# Antibody edits against a bacterial restriction endonuclease

The target, a bacterial restriction endonuclease or one domain of it: MKFVTSFKIGQVVSNNDIVSEFKVGNMGGMRRSLTTGTLVIIADHTKSLYDDKYYNQEIHYTGMGKYGDQVLKSQNRTLAESNTNGVEVHLFEVFEPKKYTYQGIVKLVDEPYQEVQKDENKIPRKVWIFPLKKIQYIEEK

The starting antibody Fv, numbered sequentially along its heavy (H:) and light (L:) chains: VH: QVQLVQSGAEVKKPGASVKVSCKAFGYTDTLSYIHWVRQAPGQGLEWVGWIAGALGNARYAQKFQGRVTMTRDTSISTAYMELSRLRSDDTAVYYCARLQRLGHGLAIYYWGQGTMVTVSS VL: DIQMTQSPSSVSASVGDRVTIACQASQSVDDYLNWYQQRPGKAPQLLIYKASNLESGVPSRFSGSGSGTDFTLTINSLQPEDFATYYCQQYLDFRYTFGGGTKLEIK

Here is the predicted structure of the unmutated complex.
Amino acid sequence: MKFVTSFKIGQVVSNNDIVSEFKVGNMGGMRRSLTTGTLVIIADHTKSLYDDKYYNQEIHYTGMGKYGDQVLKSQNRTLAESNTNGVEVHLFEVFEPKKYTYQGIVKLVDEPYQEVQKDENKIPRKVWIFPLKKIQYIEEK
Amino acid sequence: QVQLVQSGAEVKKPGASVKVSCKAFGYTDTLSYIHWVRQAPGQGLEWVGWIAGALGNARYAQKFQGRVTMTRDTSISTAYMELSRLRSDDTAVYYCARLQRLGHGLAIYYWGQGTMVTVSS
Amino acid sequence: DIQMTQSPSSVSASVGDRVTIACQASQSVDDYLNWYQQRPGKAPQLLIYKASNLESGVPSRFSGSGSGTDFTLTINSLQPEDFATYYCQQYLDFRYTFGGGTKLEIK
């Protein structure tokens, strides 16, 4: 049975609204629900630890892992396999604390890759980067 | 610098299977996707599928769905393509290939030497 | 299931000519399109990536343009080494479909 959210693109919701709607946990930047078959990802522009980048309508989303080299386990794995595992990925962006803007479904569009980024203690480590595109930009062409 | 070295040429009868290997060498992320592309004599390029090196998930061209299986062994940096129920029109050179990130894009850049598979009765 | 149609299937041209090769997708592929050159007996080599970006070491007489469904490879002032087969290739949705190829022959 396919999950369909009641949220509209651009709708601002709370963390608890996300938990109730998607049946996900209340913490973390990536939240998996087996119940809804979804992965919720949050790009929080109010924090400096994970710098997501925009290139030609692609969002290059930084994986989870605060310190040391990131690995493709847990939700990093779920996102890396999202081109074959049937999990639907939903993006929220945070431009103001505690306000989550629903951005719709995103899809992986290129091979995930690694790059070196510094953690909050300025220690270099490898992070995983996931090139994603909003589904509306894929279908409008 | 990445090098892809493939197993040797194969001659098969119709109905058989063939398994081609592709071993990666050099300064590379061993987690990259490995693509398989074939080219029949005098014909164009045809994408067969890919396998992700890191996690082993794969996608196949619709034409080959149900006849092709791609696997890999990360301990020896080797990918495999197995094609079953061979027909004479499967006669082709089979290439493995890897992408290179080029600024904000990806393209097939590193090619194996090719493996000739001949299917004849 | 995205089909890539190249035209023409072959072209005869002289050194110094300008040649244009077209590639059409059955549905939009955005700019997720590459161009390759293949000389006889060799593996393909990348020319253009992401529709219009010239790969390092490729002469500036090559250029690519287009987005969506219609793409063009242009070769200005043909050189003897440019007589080869050219392929477009799309990679949207992790399906890597090639066009049928365009053989460029010396006139």
């Amino acid at each position: 049975m396919k999950f369909v959210t009641s949220f509209k693109i651009g709708q601002v919701v709370s963390n608890n609204d996300i938990v109730s709607e998607f049946k996900v946990g209340n913490m973390g930047g990536m939240r998996r629900s087996l119940t809804t078959g979804t992965l919720v990802i949050i790009a929080d522009h109010t924090k400096s630890l994970y710098d997501d980048k925009y290139y030609n309508q692609e969002i290059h989303y930084t994986g989870m892992g605060k310190y040391g080299d990131q690995v493709l386990k847990s939700q990093n794995r779920t996102l890396a396999e999202s081109n074959t595992n049937g999990v639907e990925v939903h993006l929220f962006e945070v431009f103001e604390p505690k306000k989550y803007t629903y951005q719709g479904i995103v899809k992986l569009v290129d091979e995930p890759y690694q790059e070196v980024q510094k953690d909050e203690n300025k220690i270099p480590r490898k992070v995983w980067i996931f090139p994603l595109k909003k589904i509306q930009y894929i279908e409008e062409k | 610098q990445v090098q892809l070295v493939q197993s040797g040429a194969e001659v098969k009868k119709p109905g058989a299977s063939v398994k081609v290997s592709c071993k990666a060498f050099g300064y590379t992320d061993t987690l990259s996707y490995i693509h398989w592309v074939r080219q029949a004599p005098g014909q164009g390029l045809e994408w067969v599928g890919w396998i992700a090196g890191a996690l082993g998930n794969a996608r196949y061209a619709q034409k080959f769905q149900g006849r092709v299986t791609m696997t890999r062994d990360t301990s020896i940096s080797t990918a495999y393509m197995e094609l079953s129920r061979l027909r004479s029109d499967d006669t082709a050179v089979y290439y493995c290939a890897r992408l290179q990130r080029l600024g904000h894009g990806l393209a097939i850049y590193y090619w194996g030497q090719g493996t000739m598979v001949t299917v004849s009765s | 299931d995205i089909q890539m149609t190249q035209s023409p299937s072959s072209v005869s041209a002289s050194v110094g000519d300008r040649v244009t090769i077209a590639c059409q997708a059955s549905q939009s592929v955005d700019d997720y399109l590459n161009w390759y050159q293949q000389r006889p007996g060799k593996a393909p080599q990348l020319l253009i990536y992401k529709a219009s970006n010239l790969e390092s070491g490729v002469p500036s007489r090559f250029s690519g343009s287009g987005s969506g469904t219609d793409f063009t490879l242009t070769i200005n002032s043909l050189q003897p080494e440019d007589f080869a087969t050219y392929y477009c290739q799309q990679y949207l949705d992790f399906r890597y479909t090639f066009g049928g190829g365009t053989k460029l022959e010396i006139k």

All structures and binding outcomes here are computed predictions, and none comes from an experiment.

## Candidate 1: H:N57L

H:Asn57, in CDR-H2, hydrogen bonds to the target's Asn83 and Thr84 and rests against the latter. The predicted effect of H:N57L is to weaken binding greatly. The variant has no reliable pose, but leucine cannot form those side-chain hydrogen bonds, which probably accounts for the loss. The starting design remains the current lead.

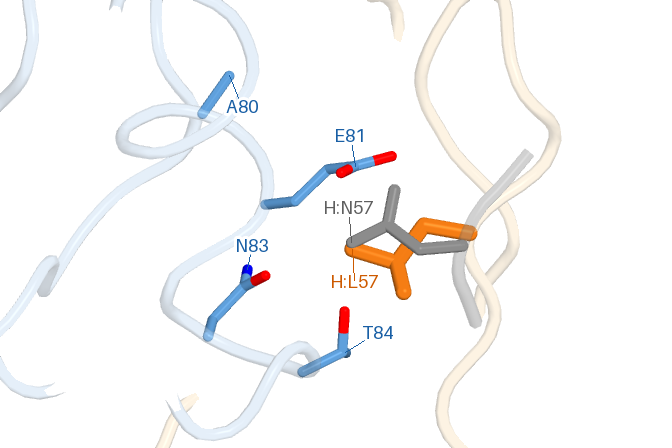
H:N57L laid onto the earlier pose, with the old side chain in gray, the new one in orange and target Glu81, Asn83 and Thr84 in blue. Each close-up shows one of several predicted models, with close polar atoms joined by dashes; some don't hold up in repeat predictions, and the text doesn't count them.

## Candidate 2: H:W50H

H:Trp50, also in CDR-H2, lies against target Asn83 and Thr84. In the prediction, the H:W50H variant binds far less strongly than the current lead, and it is dropped. Its placement is uncertain, though the small imidazole plausibly fails to replace the broad surface of the indole.

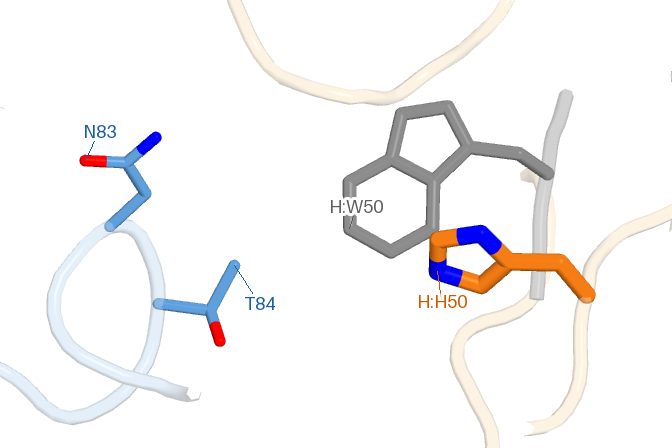
H:W50H beside target Asn83 and Thr84.

## Candidate 3: H:D29N

H:Asp29, in CDR-H1, makes no lasting contact with the target. When introduced into this binder, H:D29N has essentially no effect on predicted binding. Asparagine is equally unengaged, so the charge here seems to matter little. Elsewhere, L:Leu92 loses contact with target Ile138. The edit is not kept.

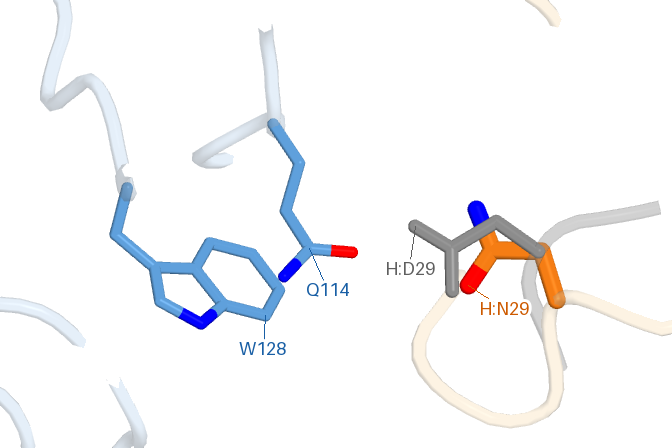
H:D29N with target Gln114 and Trp128.

## Candidate 4: H:G105T

H:Gly105 sits in CDR-H3 without a consistent partner on the target. With H:G105T in place, the target is predicted to be engaged better than by the current lead, and the edit is carried forward.

Threonine only grazes target Asp110, and H:Arg101 loses its hydrogen bond to the backbone of target Glu111, so the contacts do not explain the gain. A branched residue in place of flexible glycine may steady the loop.

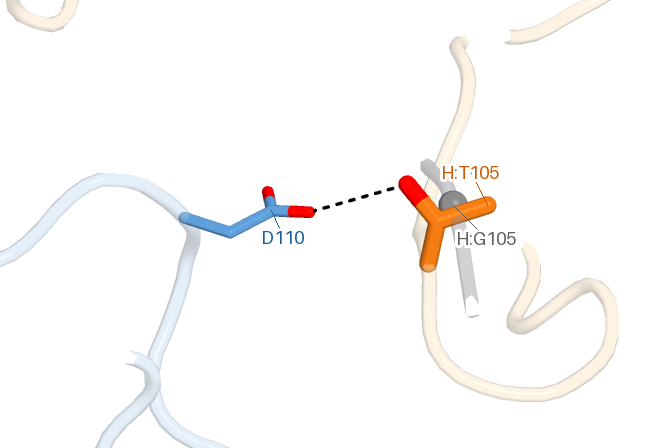
H:G105T beside target Asp110.

## Candidate 5: H:L106F

H:Leu106, in CDR-H3, rests on target Asp110 and Glu111 and makes a backbone hydrogen bond with Asp110. H:L106F leaves the modelled hold on the target far looser than that of the current lead, and it is discarded. No dependable pose emerges. A rigid, nonpolar ring may be too bulky beside these two acidic residues.

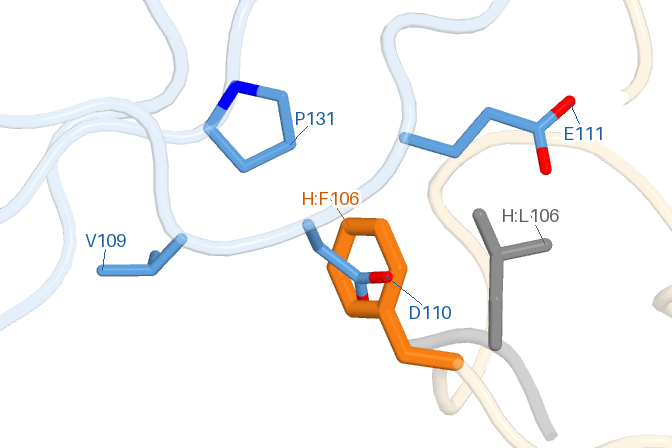
H:L106F laid onto the earlier pose, with target Val109, Asp110, Glu111 and Pro131.

## Candidate 6: H:W50Y and H:T105N

H:Trp50 covers target Asn83 and Thr84, while H:Thr105 brushes target Asp110. What H:W50Y and H:T105N together do to predicted binding is weaken it severely, and neither is kept. The complex is too uncertain to read. The smaller ring at H:50, the lost branch next to the backbone at H:105, or both could be responsible.

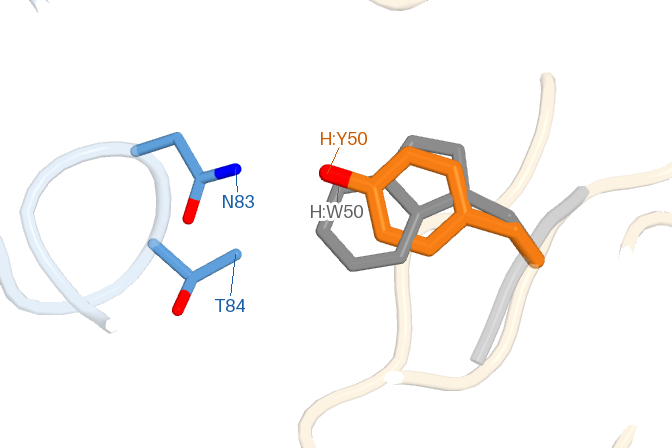
H:W50Y laid onto the earlier pose, with target Asn83 and Thr84.

## Candidate 7: L:F94Y

L:Phe94, in CDR-L3, nestles among target Asn83, Leu108, Val109 and Asp110. It seems from the prediction that the L:F94Y variant binds far less strongly than the current lead. It cannot be placed with confidence. Tyrosine adds only a hydroxyl, which suggests that this spot lacks either room or a hydrogen-bond partner for one. Phenylalanine stays.

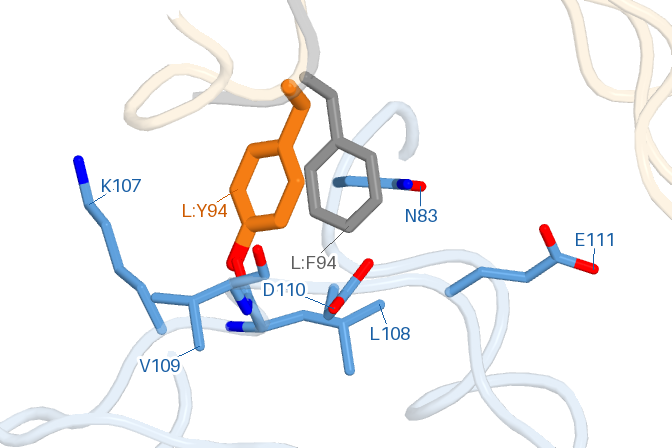
L:F94Y laid onto the earlier pose, among target Asn83, Leu108, Val109 and Asp110.

## Candidate 8: H:Y33F

H:Tyr33, in CDR-H1, lies on target Glu111 and Pro112, with a hydrogen bond to target Asn83 and a backbone hydrogen bond to Glu111. Introduced into this binder, H:Y33F sharply impairs computed binding and is set aside. There is no trustworthy pose to inspect, but since the ring is retained, the missing hydroxyl and its polar contacts are the likely cause.

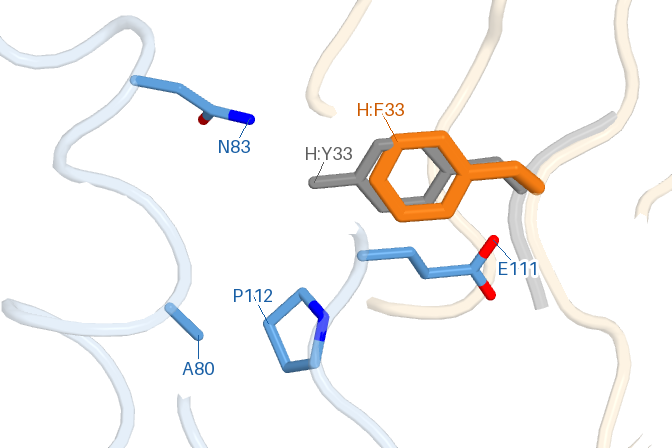
H:Y33F laid onto the earlier pose, with target Asn83, Glu111 and Pro112.

## Candidate 9: H:S32H and H:L106S

H:Ser32, in CDR-H1, scarcely reaches target Glu111, and H:Leu106 sets a hydrocarbon side chain against target Asp110 and Glu111. With H:S32H and H:L106S in place, the target is predicted to be engaged far better than by the current lead. Both edits join H:G105T.

H:His32 now hydrogen bonds to Glu111. H:Ser106 keeps the backbone hydrogen bond to Asp110 and adds another through its side chain. Polar partners probably suit this acidic pair better than nonpolar packing does, although neither edit can be credited separately.

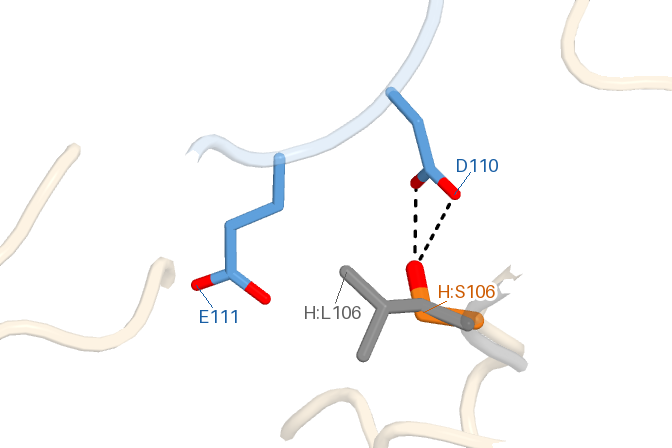
H:L106S beside target Asp110 and Glu111.

## Candidate 10: H:H104Y

H:His104, in CDR-H3, leans on target Tyr55. H:H104Y leaves the predicted hold much looser than that of the current lead, so histidine stays. The variant finds no convincing pose. Its longer ring system may not fit the space that the imidazole occupies.

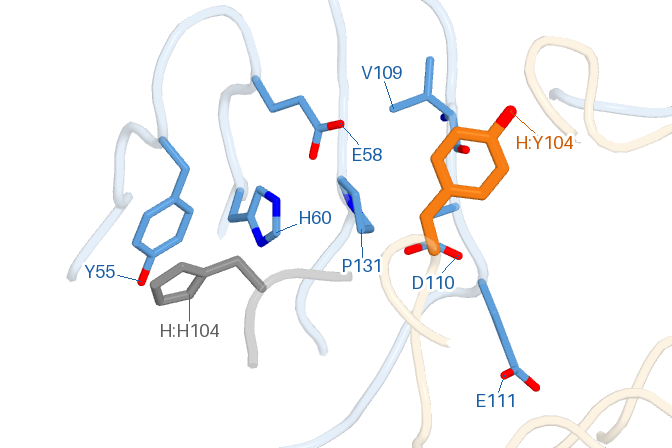
H:H104Y laid onto the earlier pose, with target Tyr55, Glu58, His60 and Asp110.

## Candidate 11: L:D93K

L:Asp93, in CDR-L3, is in marginal contact with target Lys107. The computed effect of L:D93K is to weaken binding greatly, and the edit is dropped. Although the new contacts cannot be established, the charge reversal would put two lysines near each other, making repulsion a reasonable explanation.

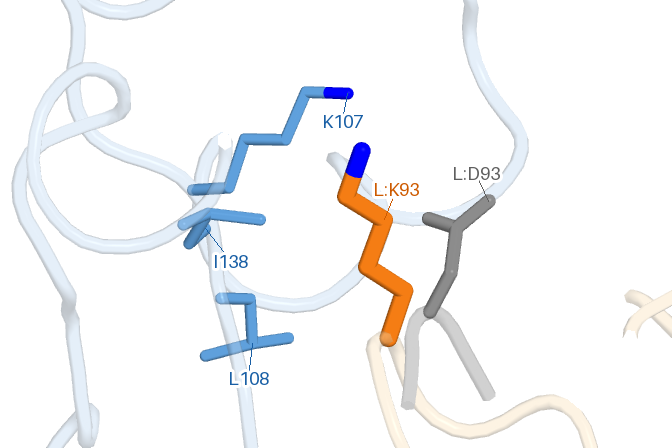
L:D93K laid onto the earlier pose, with target Lys107, Leu108 and Ile138.

## Candidate 12: L:E55A

L:Glu55, in CDR-L2, has no persistent contact with the target. The L:E55A variant is predicted to bind more strongly than the current lead, and it takes over that role.

Alanine makes no contact either, and the changes appear in the heavy chain. H:Asn57 gains packing against target Glu81. H:Arg59 trades its hydrogen bond to the backbone of target Asn83 for packing, and approaches the like-charged target Lys107. H:Tyr33 loses its bond to Asn83, and H:Trp50 its contact with target Thr84. This mixed picture does not explain the improvement.

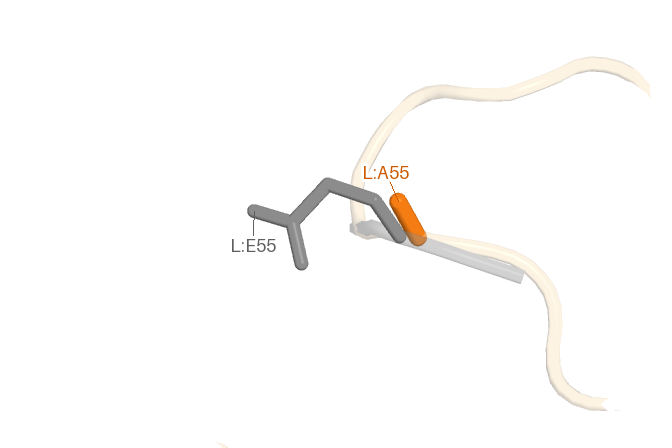
L:E55A, with no target residue near enough to be drawn.

## Candidate 13: H:H104L

In the current lead, H:His104 still rests against target Tyr55. When introduced into this binder, H:H104L impairs predicted binding, and it is not adopted.

Leucine also meets Tyr55, but the pose shifts. H:His32 and H:Tyr33 lose their hydrogen bonds to target Glu111, and H:Tyr33 leaves target Pro112. New bonds from H:Tyr33 to target Asn83 and from H:His35 to Glu111, plus contact between H:Leu31 and target Leu72, apparently do not compensate.

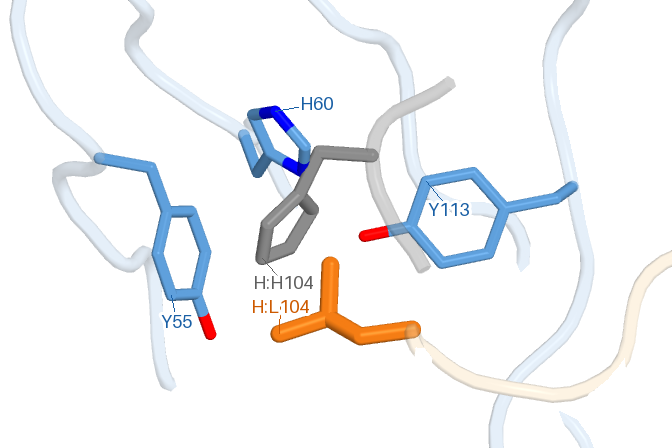
H:H104L, with the earlier binder laid onto the new pose, beside target Tyr55, His60 and Tyr113.

## Candidate 14: H:H104V

This edit replaces the same histidine, next to target Tyr55, with a shorter, branched residue. With H:H104V in place, the target is expected to be engaged less well than by the current lead, which stands.

Valine touches both target Tyr55 and His60, yet H:His32 and H:Tyr33 lose the same contacts as with leucine. Taken with the tyrosine result, this suggests that histidine's particular shape and polarity help seat the binder.

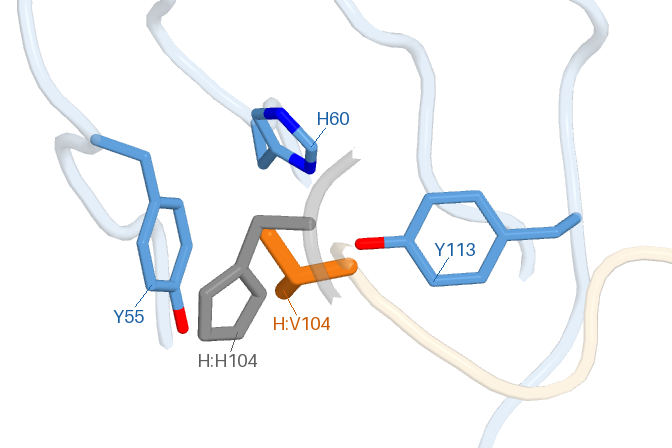
H:H104V beside target Tyr55, His60 and Tyr113.

## Candidate 15: H:W50P

H:Trp50 now lies against target Asn83 alone. H:W50P leaves the modelled hold looser than that of the current lead, and tryptophan is retained.

Proline makes no lasting contact with the target. H:Leu31 and H:Arg59 gain some packing, while L:Tyr32 loses a hydrogen bond to target Lys133 and L:Asp93 parts from target Ile138. As with the other replacements here, the large indole surface is probably missed.

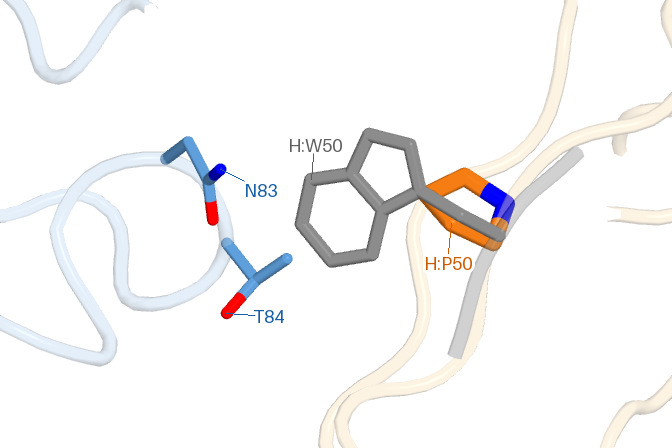
H:W50P with target Asn83 and Thr84.

## Candidate 16: H:N57T and L:F94M

H:Asn57 touches target Glu81 and Thr84 and hydrogen bonds to the latter, while L:Phe94 lies along target Val109, Asp110 and Glu111. What H:N57T and L:F94M do to predicted binding is weaken it, and both are dropped.

Threonine keeps only the Glu81 contact, and methionine exchanges Glu111 for target Leu108. The light chain also loses hydrogen bonds to target Asn56 and Lys133. Removal of the amide, the aromatic ring or both may underlie the decline.

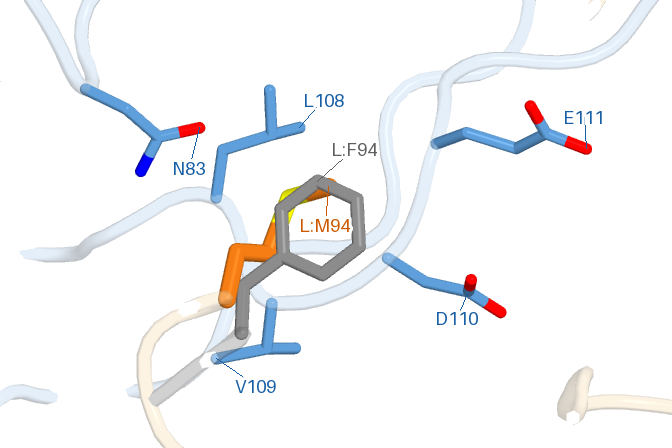
L:F94M among target Leu108, Val109, Asp110 and Glu111.

## Candidate 17: L:D31E

L:Asp31, in CDR-L1, hydrogen bonds to target Asn56. In the prediction, the L:D31E variant binds about as strongly as the current lead, and it is not taken up. The longer glutamate loses that bond, and H:Ser106 loses its backbone bond to target Asp110, so neither appears essential.

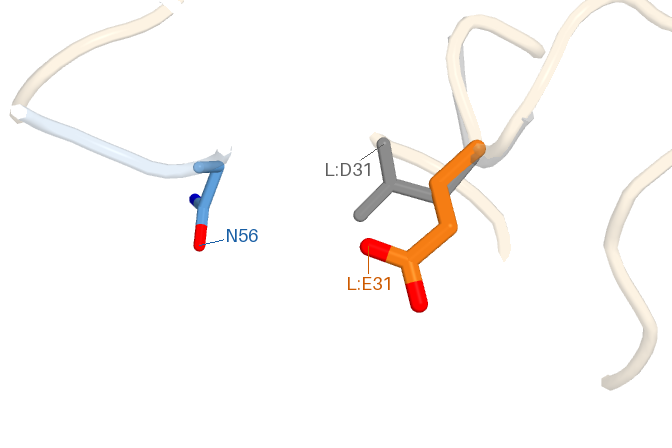
L:D31E with target Asn56.

## The resulting design

The best design overall carries H:S32H, H:G105T, H:L106S and L:E55A. It is predicted to bind far better than the start, and its interface is modelled with confidence.

Its sequence: VH: QVQLVQSGAEVKKPGASVKVSCKAFGYTDTLHYIHWVRQAPGQGLEWVGWIAGALGNARYAQKFQGRVTMTRDTSISTAYMELSRLRSDDTAVYYCARLQRLGHTSAIYYWGQGTMVTVSS VL: DIQMTQSPSSVSASVGDRVTIACQASQSVDDYLNWYQQRPGKAPQLLIYKASNLASGVPSRFSGSGSGTDFTLTINSLQPEDFATYYCQQYLDFRYTFGGGTKLEIK

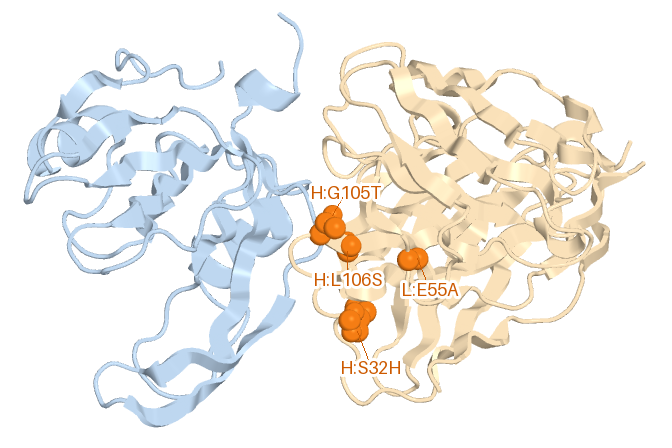
The whole complex, with the target in pale blue, the binder in pale orange and the side chains that differ from the start as orange spheres.

## What this target wants from a binder

The predictions favor polar partners around the target's acidic loop residues Asp110 and Glu111. H:His32 and H:Ser106 supply hydrogen bonds, H:Arg101 forms a salt bridge to Asp110, and H:Tyr33 lies over Glu111 and Pro112. Tyrosine is preferred to phenylalanine there, even though its bond to target Asn83 is absent from the best design.

Around this center, they favor a large aromatic at H:50 against target Asn83, an amide at H:57 for target Thr84, histidine at H:104 against target Tyr55, and phenylalanine at L:94 along target Val109. Acidic L:Asp30 and L:Asp93 pair with target Lys133 and Lys107, respectively. Threonine at H:105 and alanine at L:55 also help, presumably indirectly.

The predictions argue against a bulky ring at H:106, leucine at H:57, a smaller residue at H:50, a positive charge at L:93, an added hydroxyl at L:94, and tyrosine or an aliphatic side chain in place of H:His104.